# Mutating a minibinder against a myomesin-3 domain

The target is a fibronectin type-III domain from human myomesin-3, a protein of the sarcomeric M-band.

Target sequence: PPTNVHASEIREAYVVLAWEEPSPRDRAPLTYSLEKSVIGSGTWEAISSESPVRSPRFAVLDLEKKKSYVFRVRAMNQYGLSDPSEPSEPIALRGP

Starting minibinder, 86 residues: MLRMLHMMLRAYLRRNPEPDRFDMSDDRLYRLLARIRRAFRRYARRNPAALKRFHEIHNDVMGAMSPREMHNKVVELADHIERVLQ

Structure prediction before any mutation:
């Protein structure tokens, strides 16, 4: 699974997530699935489910102000989908 | 709605023509892209191929690793929207 899921940039309208690939020497193409959870909700929702994410970076849009989230990432290759990463630390949009 | 947002995206690109200096941290661009995604989904809701291609390009913008990559993908997104509006 991917590691070190974190916010590399936190802004008023978006958060940039970054993480480390599970194996830099894997020749199979890697894509990623991202999920978010509102802290306190106990549920996970897919981000980007319409198309796979192809890099270890993703700008997340449409987060609600005043809510805190944790994120997790799964890697996918030709052989299957990994277990999810450890969740990120709490992340919220930047206030004014 | 989508036609106006497309015009706004083209205007943004004209003001920011240099790929290697494209600003990967511009709140205004990300807000515009979010509005475009919502409008495109409504506009092309009965066109699965157009939606699929849109989301592929959009996710590539959100995952771009360099200013040039992001710029080129935003241009590609604008071109796709233009083709669908035709």
């Amino acid at each position: 699974p991917p590691t070190n899921v974190h916010a590399s940039e936190i802004r008023e309208a978006y958060v940039v997530l970054a993480w480390e690939e599970p194996s830099p020497r894997d020749r199979a193409p890697l894509t990623y699935s991202l999920e978010k959870s509102v802290i306190g909700s106990g549920t996970w929702e897919a981000i980007s489910s319409e198309s796979p994410v192809r890099s270890p970076r993703f700008a997340v849009l449409d987060l609600e102000k005043k809510k805190s989230y944790v994120f997790r990432v799964r890697a996918m290759n030709q052989y299957g989908l990994s277990d999810p990463s450890e969740p990120s630390e709490p992340i919220a949009l930047r206030g004014p | 709605m989508l036609r106006m947002l497309h015009m706004m995206l083209r205007a943004y690109l004209r003001r920011n023509p240099e790929p290697d200096r494209f600003d990967m941290s511009d709140d205004r661009l990300y807000r515009l892209l979010a509005r475009i995604r919502r409008a495109f989904r409504r506009y092309a809701r009965r066109n699965p191929a157009a939606l699929k291609r849109f989301h592929e390009i959009h996710n590539d913008v959100m995952g771009a690793m360099s200013p040039r990559e992001m710029h080129n993908k935003v241009v590609e997104l604008a071109d796709h929207i233009e083709r669908v509006l035709q």

The site spans strands and loops. Target Y14, F58, A59 and L61 form a hydrophobic patch, bordered by the charges of E9, R11, E12, E50, R54, R57 and D62. The binder meets it mainly with helices 2 and 3 and their adjoining loops.

All structures and outcomes here are computational predictions, untested by experiment. Each variant is made from and compared with the baseline, the best design so far.

## M24R, D27E and Y30L

Binder loop residue M24 grazes target Y14 and R57. On helix 2, D27 forms a salt bridge with target R11, and Y30 lies against target Y14, A59 and L61. Predicted affinity after these mutations stands far below that of the baseline. No reliable pose emerges. Leucine may cover the patch less well than a ring, but its effect is not isolated.

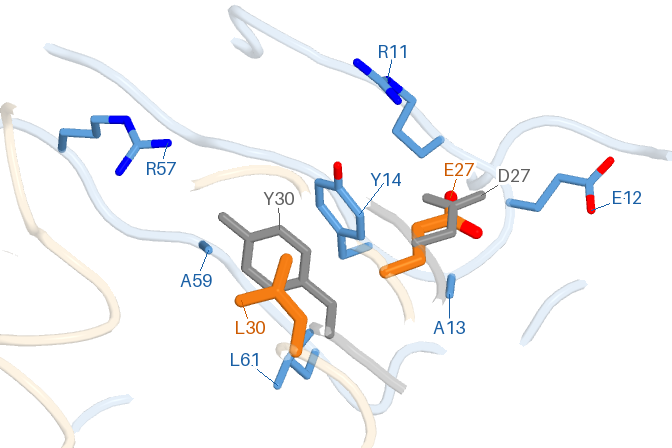
D27E and Y30L near target R11, E12, Y14, A59 and L61, with old side chains gray, new ones orange and target residues blue. Dashes in these pictures mark polar contacts in a single prediction; a bond that most other predictions lack is treated as absent in the text.

## M24Y, N59M and M62I

Besides the peripheral M24, this variant changes two helix 3 residues. N59 hydrogen-bonds to the target S51 backbone and touches target F58. M62 rests on target F58, A59 and L61, its backbone bonding to target R57 and A59. The computed effect on binding is to weaken it sharply. The binder cannot be placed confidently, perhaps because β-branched isoleucine fits poorly where methionine lay.

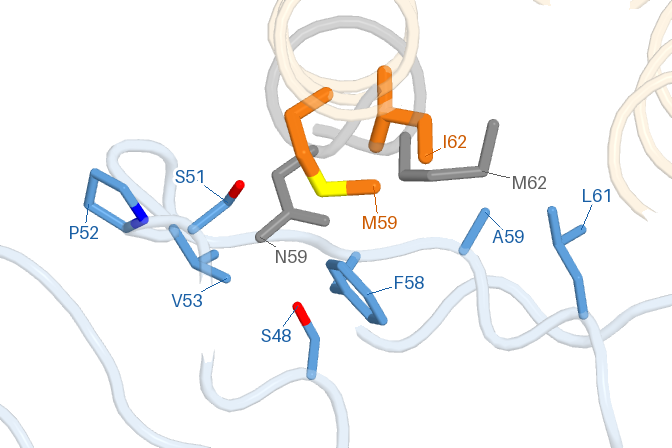
M62I and N59M beside target S51, F58, A59 and L61.

## E56L and N59Y

On helix 3, E56 skims target S51 and R54, while N59 bonds to the target S51 backbone. With both mutations, the binder is predicted to grip the target about as well as before. Leucine stays marginal, while tyrosine touches target S48, E50, S51 and F58 and bonds to the E50 backbone, plausibly offsetting the lost hydrogen bond. Neither is kept.

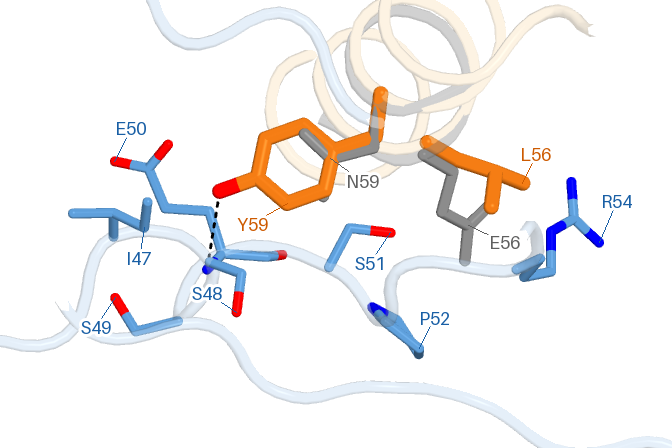
N59Y and E56L beside target S48, E50, S51 and R54.

## Y30H and D60F

Binder Y30 covers part of the hydrophobic patch, and D60, on helix 3, just reaches target R54. Following these mutations, the modelled complex is far less stable. There is no dependable pose to inspect. A smaller, more polar histidine may suit the patch badly, though D60F could contribute.

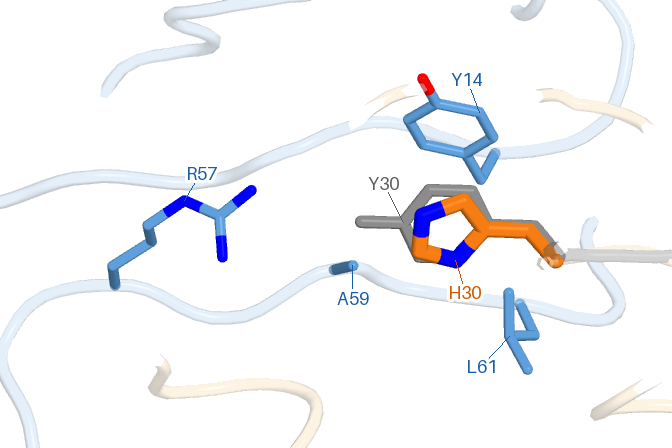
Y30H laid onto the baseline pose, near target Y14, R57, A59 and L61.

## A34V and M62T

Binder A34, on helix 2, brushes target L61 and D62, while M62 sits on the patch. According to the prediction, this pair makes the binder much worse at holding the target. Its placement becomes uncertain. Threonine is short and β-branched, so it probably cannot span the surface that methionine covers, and valine may add crowding.

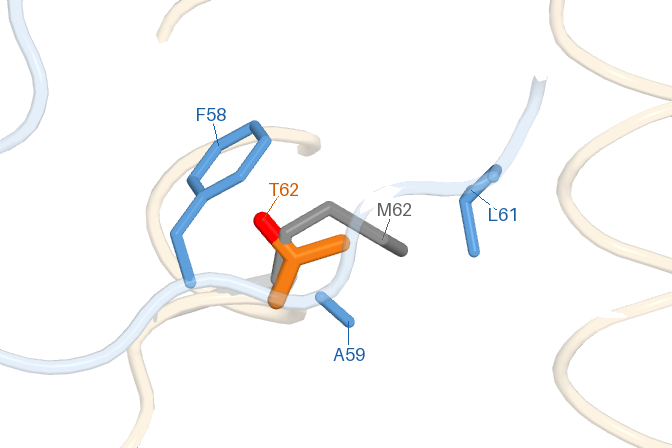
M62T beside target F58, A59 and L61.

## D27E and E56Q

Binder D27 pairs with target R11 near the like charge of target E12, and E56 makes only glancing contact with target S51 and R54. Predicted affinity after these mutations stands above that of the baseline, and both are carried forward.

E27 keeps the salt bridge, lies against target R11, E12 and Y14, and bonds to the backbone of target E12 and A13. The extra methylene seems to bring that loop within reach, although the like charge remains close. Q56 bonds to target S51 and rests on R54, and binder R41 gains a salt bridge to target E50. Either mutation could account for the gain.

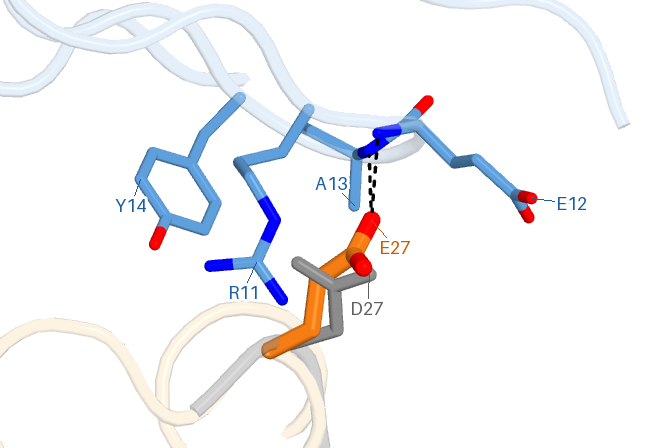
D27E beside target R11, E12, A13 and Y14.

## R31L and R38L

On helix 2, R31 pairs with target E12 and touches A13, while R38 pairs with target D62. What these leucines do to predicted binding is weaken it. L31 retains only the A13 contact, and L38 has no steady partner. Binder E27 packs less against target R11, though Y30 gains a bond to target R57. The lost salt bridges are the likely cost.

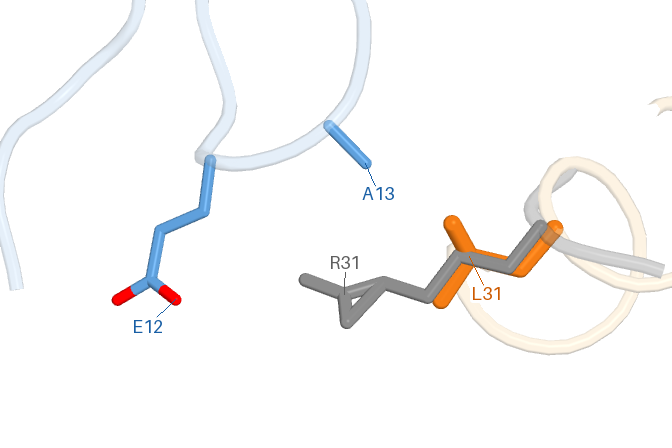
R31L beside target E12 and A13.

## E27N, M65T and M70D

Binder E27 engages the target's R11 loop, loop residue M65 lies across target S55, P56 and R57, and M70, on helix 4, grazes target R57. With these mutations, the binder is expected to grip the target far worse. No pose is trustworthy. Losing the charge and reach of E27, or the packing of M65, could each explain it.

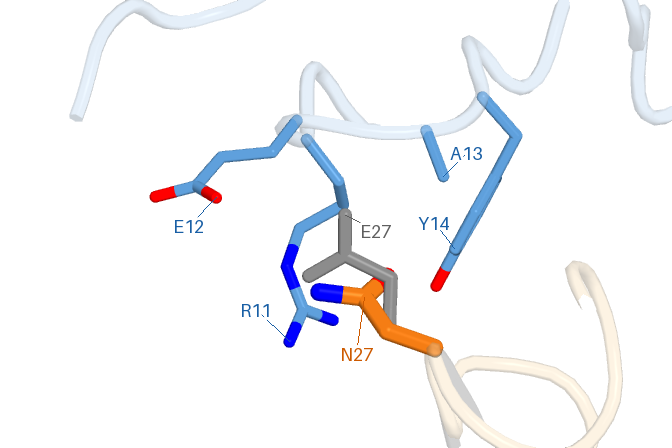
E27N laid onto the baseline pose, near target R11, E12, A13 and Y14.

## R31M and R37N

Helix 2 residues R31 and R37 form salt bridges with target E12 and D62, respectively. Following their replacement, the computed complex is less stable. M31 touches only target A13, N37 makes no lasting contact, and the bridge from binder R41 to target E50 also disappears. Again, the target's acidic rim appears to favor positive partners.

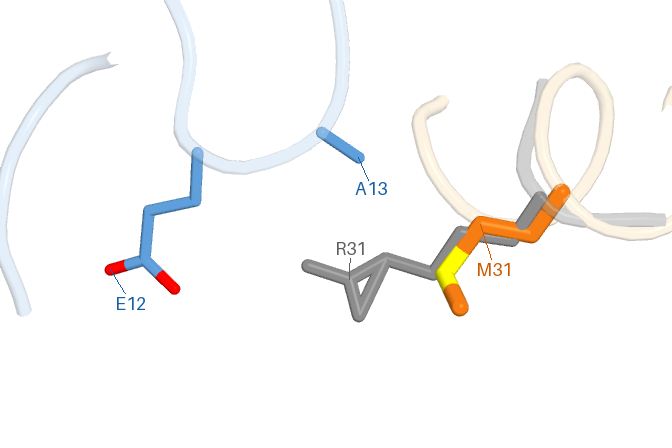
R31M beside target E12 and A13.

## E27D, D60Q and M65T

In this baseline, E27 bonds to the backbone of target E12 and A13, D60 forms a salt bridge with target R54, and M65 covers target S55 to R57. The prediction is that these mutations make the binder far worse at holding the target. No convincing pose remains. The starting design docks with aspartate at 27, so that reversion alone is an unlikely explanation.

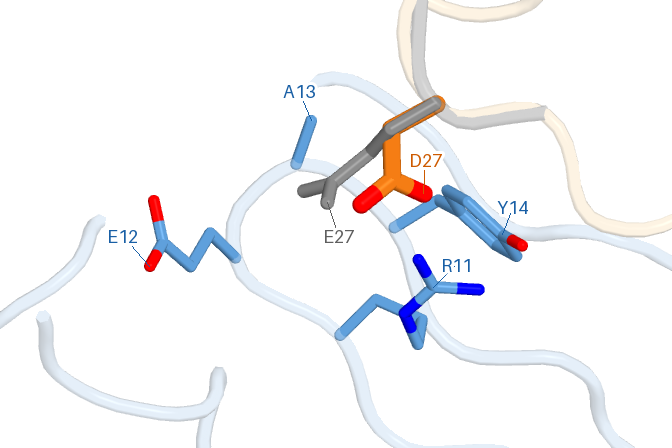
E27D laid onto the baseline pose, near target R11, E12, A13 and Y14.

## M24G, R31K and D60N

Binder M24 brushes target Y14 and R57, while R31 and D60 pair with target E12 and R54. Computed affinity after these mutations falls far below the baseline's. Glycine stays marginal, K31 touches only target A13, and N60 scarcely reaches R54. Both bridges are gone even though lysine keeps the charge, which suggests that arginine's reach and shape matter. Glycine may also loosen the loop.

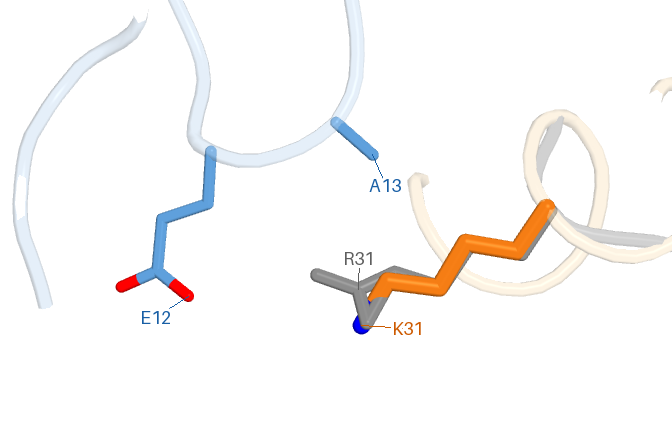
R31K beside target E12 and A13.

## S25R, D60K and M62V

Binder loop residue S25 hydrogen-bonds to target E9 and makes backbone bonds with target R11 and Y14. D60 pairs with target R54, and M62 covers the patch. The predicted effect on binding is to weaken it greatly. With no reliable pose, all three are suspects: arginine may crowd the loop, lysine may repel R54, and valine may be too short.

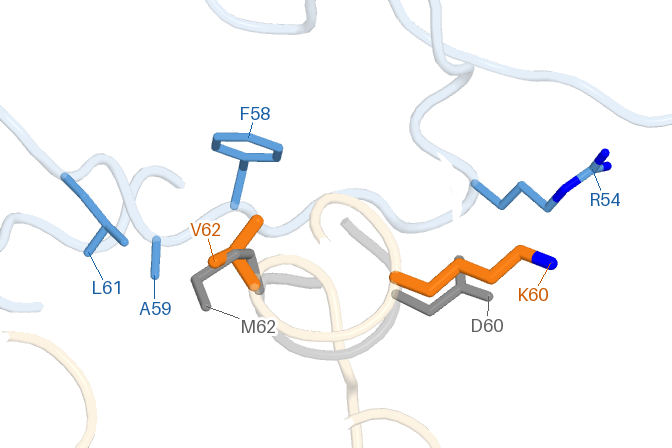
M62V and D60K beside target R54, F58, A59 and L61.

## D60N, M65E and M70F

Binder D60 pairs with target R54, M65 spans target S55 to R57, and M70 lightly touches R57. With these mutations, the modelled binder grips the target far worse. N60 loses the bridge, E65 loses target P56, and F70 has no steady contact. Binder R41 loses its bridge and M62 its bond to target R57, though H55 gains a bond to target E50. The missing charge at 60 and poorer packing at 65 may both contribute.

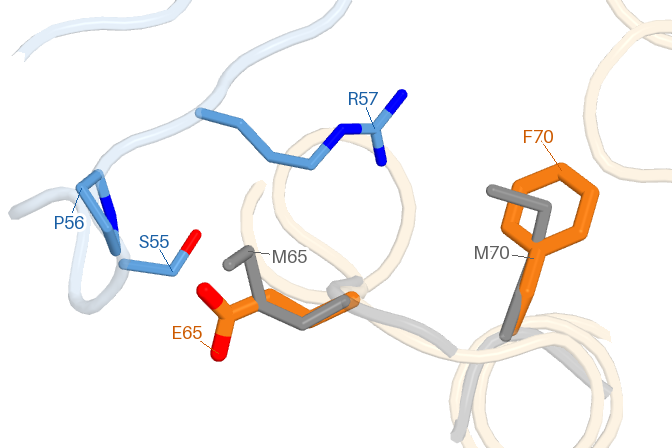
M65E and M70F beside target S55, P56 and R57.

## Y30I, N59E and M62D

Binder Y30 and M62 share the hydrophobic patch, and N59 bonds to the target S51 backbone. Following these mutations, the predicted complex is much less stable. The binder has no well-defined position. Burying aspartate on the patch is probably costly, and glutamate may be repelled by target E50.

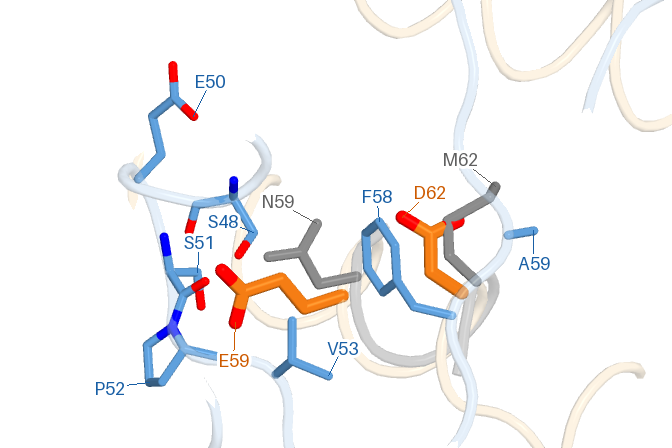
M62D and N59E laid onto the baseline pose, near target E50, S51, F58 and A59.

## D26T and R38A

Binder loop residue D26 skims target Y14, and R38 pairs with target D62. According to the prediction, these mutations make the binder far worse at holding the target. T26 stays marginal and A38 loses contact. Binder S25 also loses its bonds to target E9, R11 and Y14, while Q56 gains one to the target P52 backbone. Threonine may distort the loop, compounding the lost salt bridge.

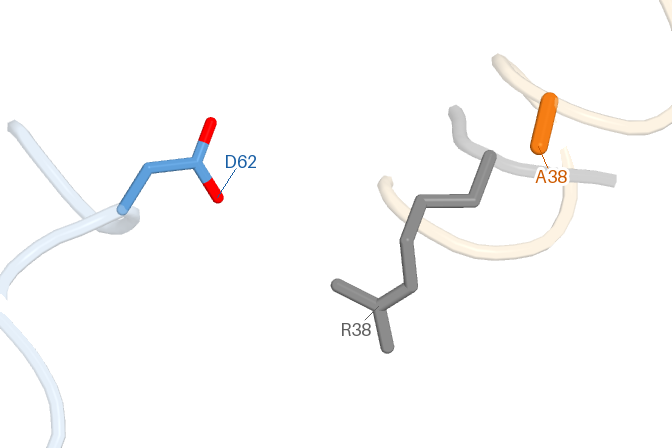
R38A beside target D62.

## N59H and D60Y

Binder N59 contacts target S51 and F58, and D60 pairs with target R54. Expected affinity after these mutations stands below that of the baseline. Histidine preserves asparagine's contacts and adds target S48. Tyrosine lies against R54 and hydrogen-bonds to it, which is probably a poor exchange for a salt bridge.

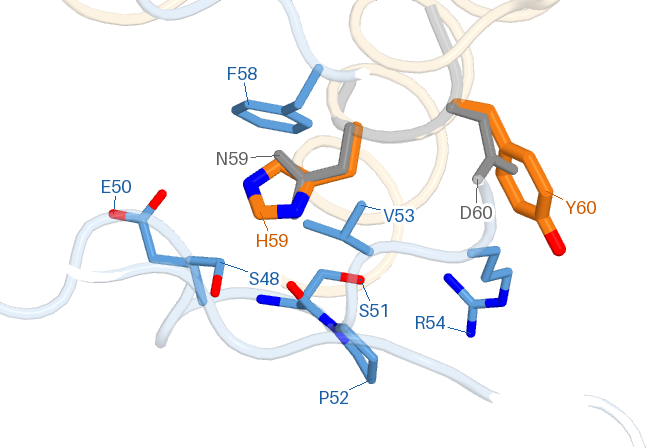
N59H and D60Y beside target S48, S51, R54 and F58.

## Y30I and Q56E

Binder Y30 touches target Y14, A59 and L61, while Q56 bonds to target S51 and rests on R54. What these mutations do to modelled binding is weaken it. I30 reaches only Y14, E56 loses the hydrogen bond, and binder E27 packs less against target R11 and E12. Reduced coverage of the patch and the loss of the amide are both plausible causes.

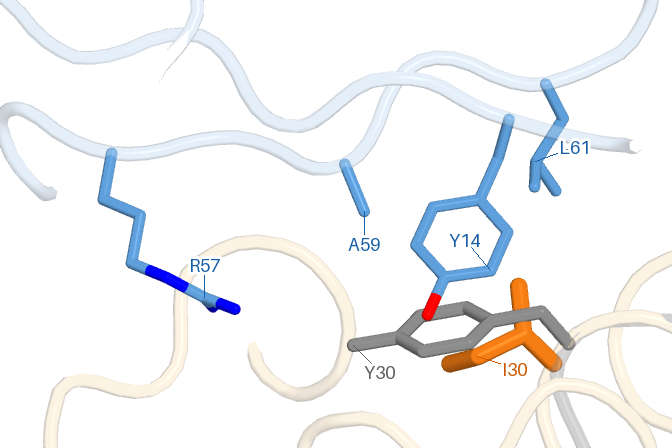
Y30I beside target Y14, R57, A59 and L61.

## D23N, K52R and H58F

Binder D23, in a loop, and K52, on helix 3, have no steady target contact, while H58, also on helix 3, grazes target L61. With these mutations, the binder is predicted to grip the target better, and all three are kept.

N23 and R52 still lack steady contacts, but binder F58 now settles against target L61, and binder N59 gains a bond to the target S48 backbone. Extended hydrophobic packing is the most direct explanation, though no variant tests H58F alone.

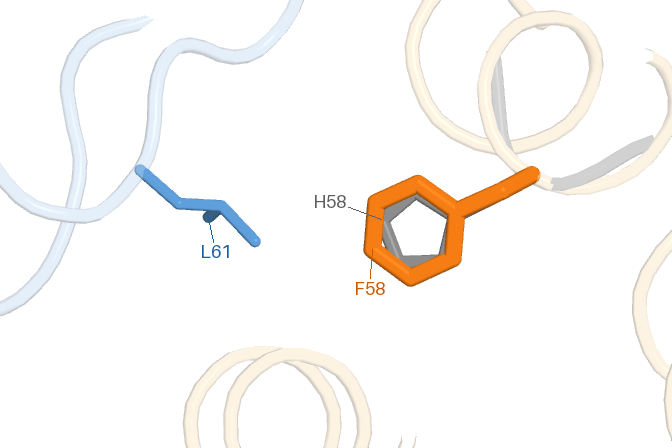
H58F beside target L61.

## The design with D23N, D27E, K52R, E56Q and H58F

This last variant is the best overall. Its interface is confidently modelled, and its predicted binding is far better than that of the starting design.

Final sequence: MLRMLHMMLRAYLRRNPEPDRFNMSDERLYRLLARIRRAFRRYARRNPAALRRFHQIFNDVMGAMSPREMHNKVVELADHIERVLQ

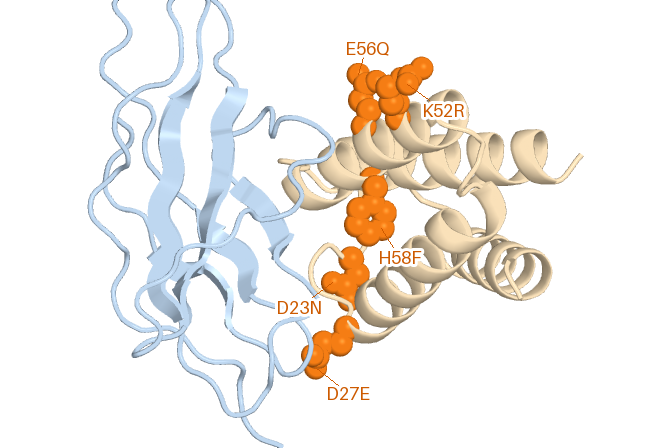
The final complex, with the target pale blue, the binder pale orange and side chains that differ from the start as orange spheres.

## What this target wants

The mutations come in groups, so preferences at single positions are inferences. At the center, the predictions favor large hydrophobic side chains: binder Y30, F58 and M62 over target Y14, F58, A59 and L61, with binder M65 across target S55 to R57. Every variant replacing Y30, M62 or M65 fares worse.

Around that center, they favor complementary charges with enough reach: binder glutamate at 27 for target R11 and the adjacent backbone, arginine at 31 for target E12, arginines at 37 and 38 for target D62, arginine at 41 for target E50, and aspartate at 60 for target R54. Binder S25 and N59 supply hydrogen bonds, as does the backbone from 62 to 64. Position 59 appears to have room for a ring, and glutamine seems preferable to glutamate at 56.

The predictions argue against shorter, β-branched or charged replacements at the hydrophobic positions, against removing the rim's salt bridges, and against disturbing the binder loop around S25.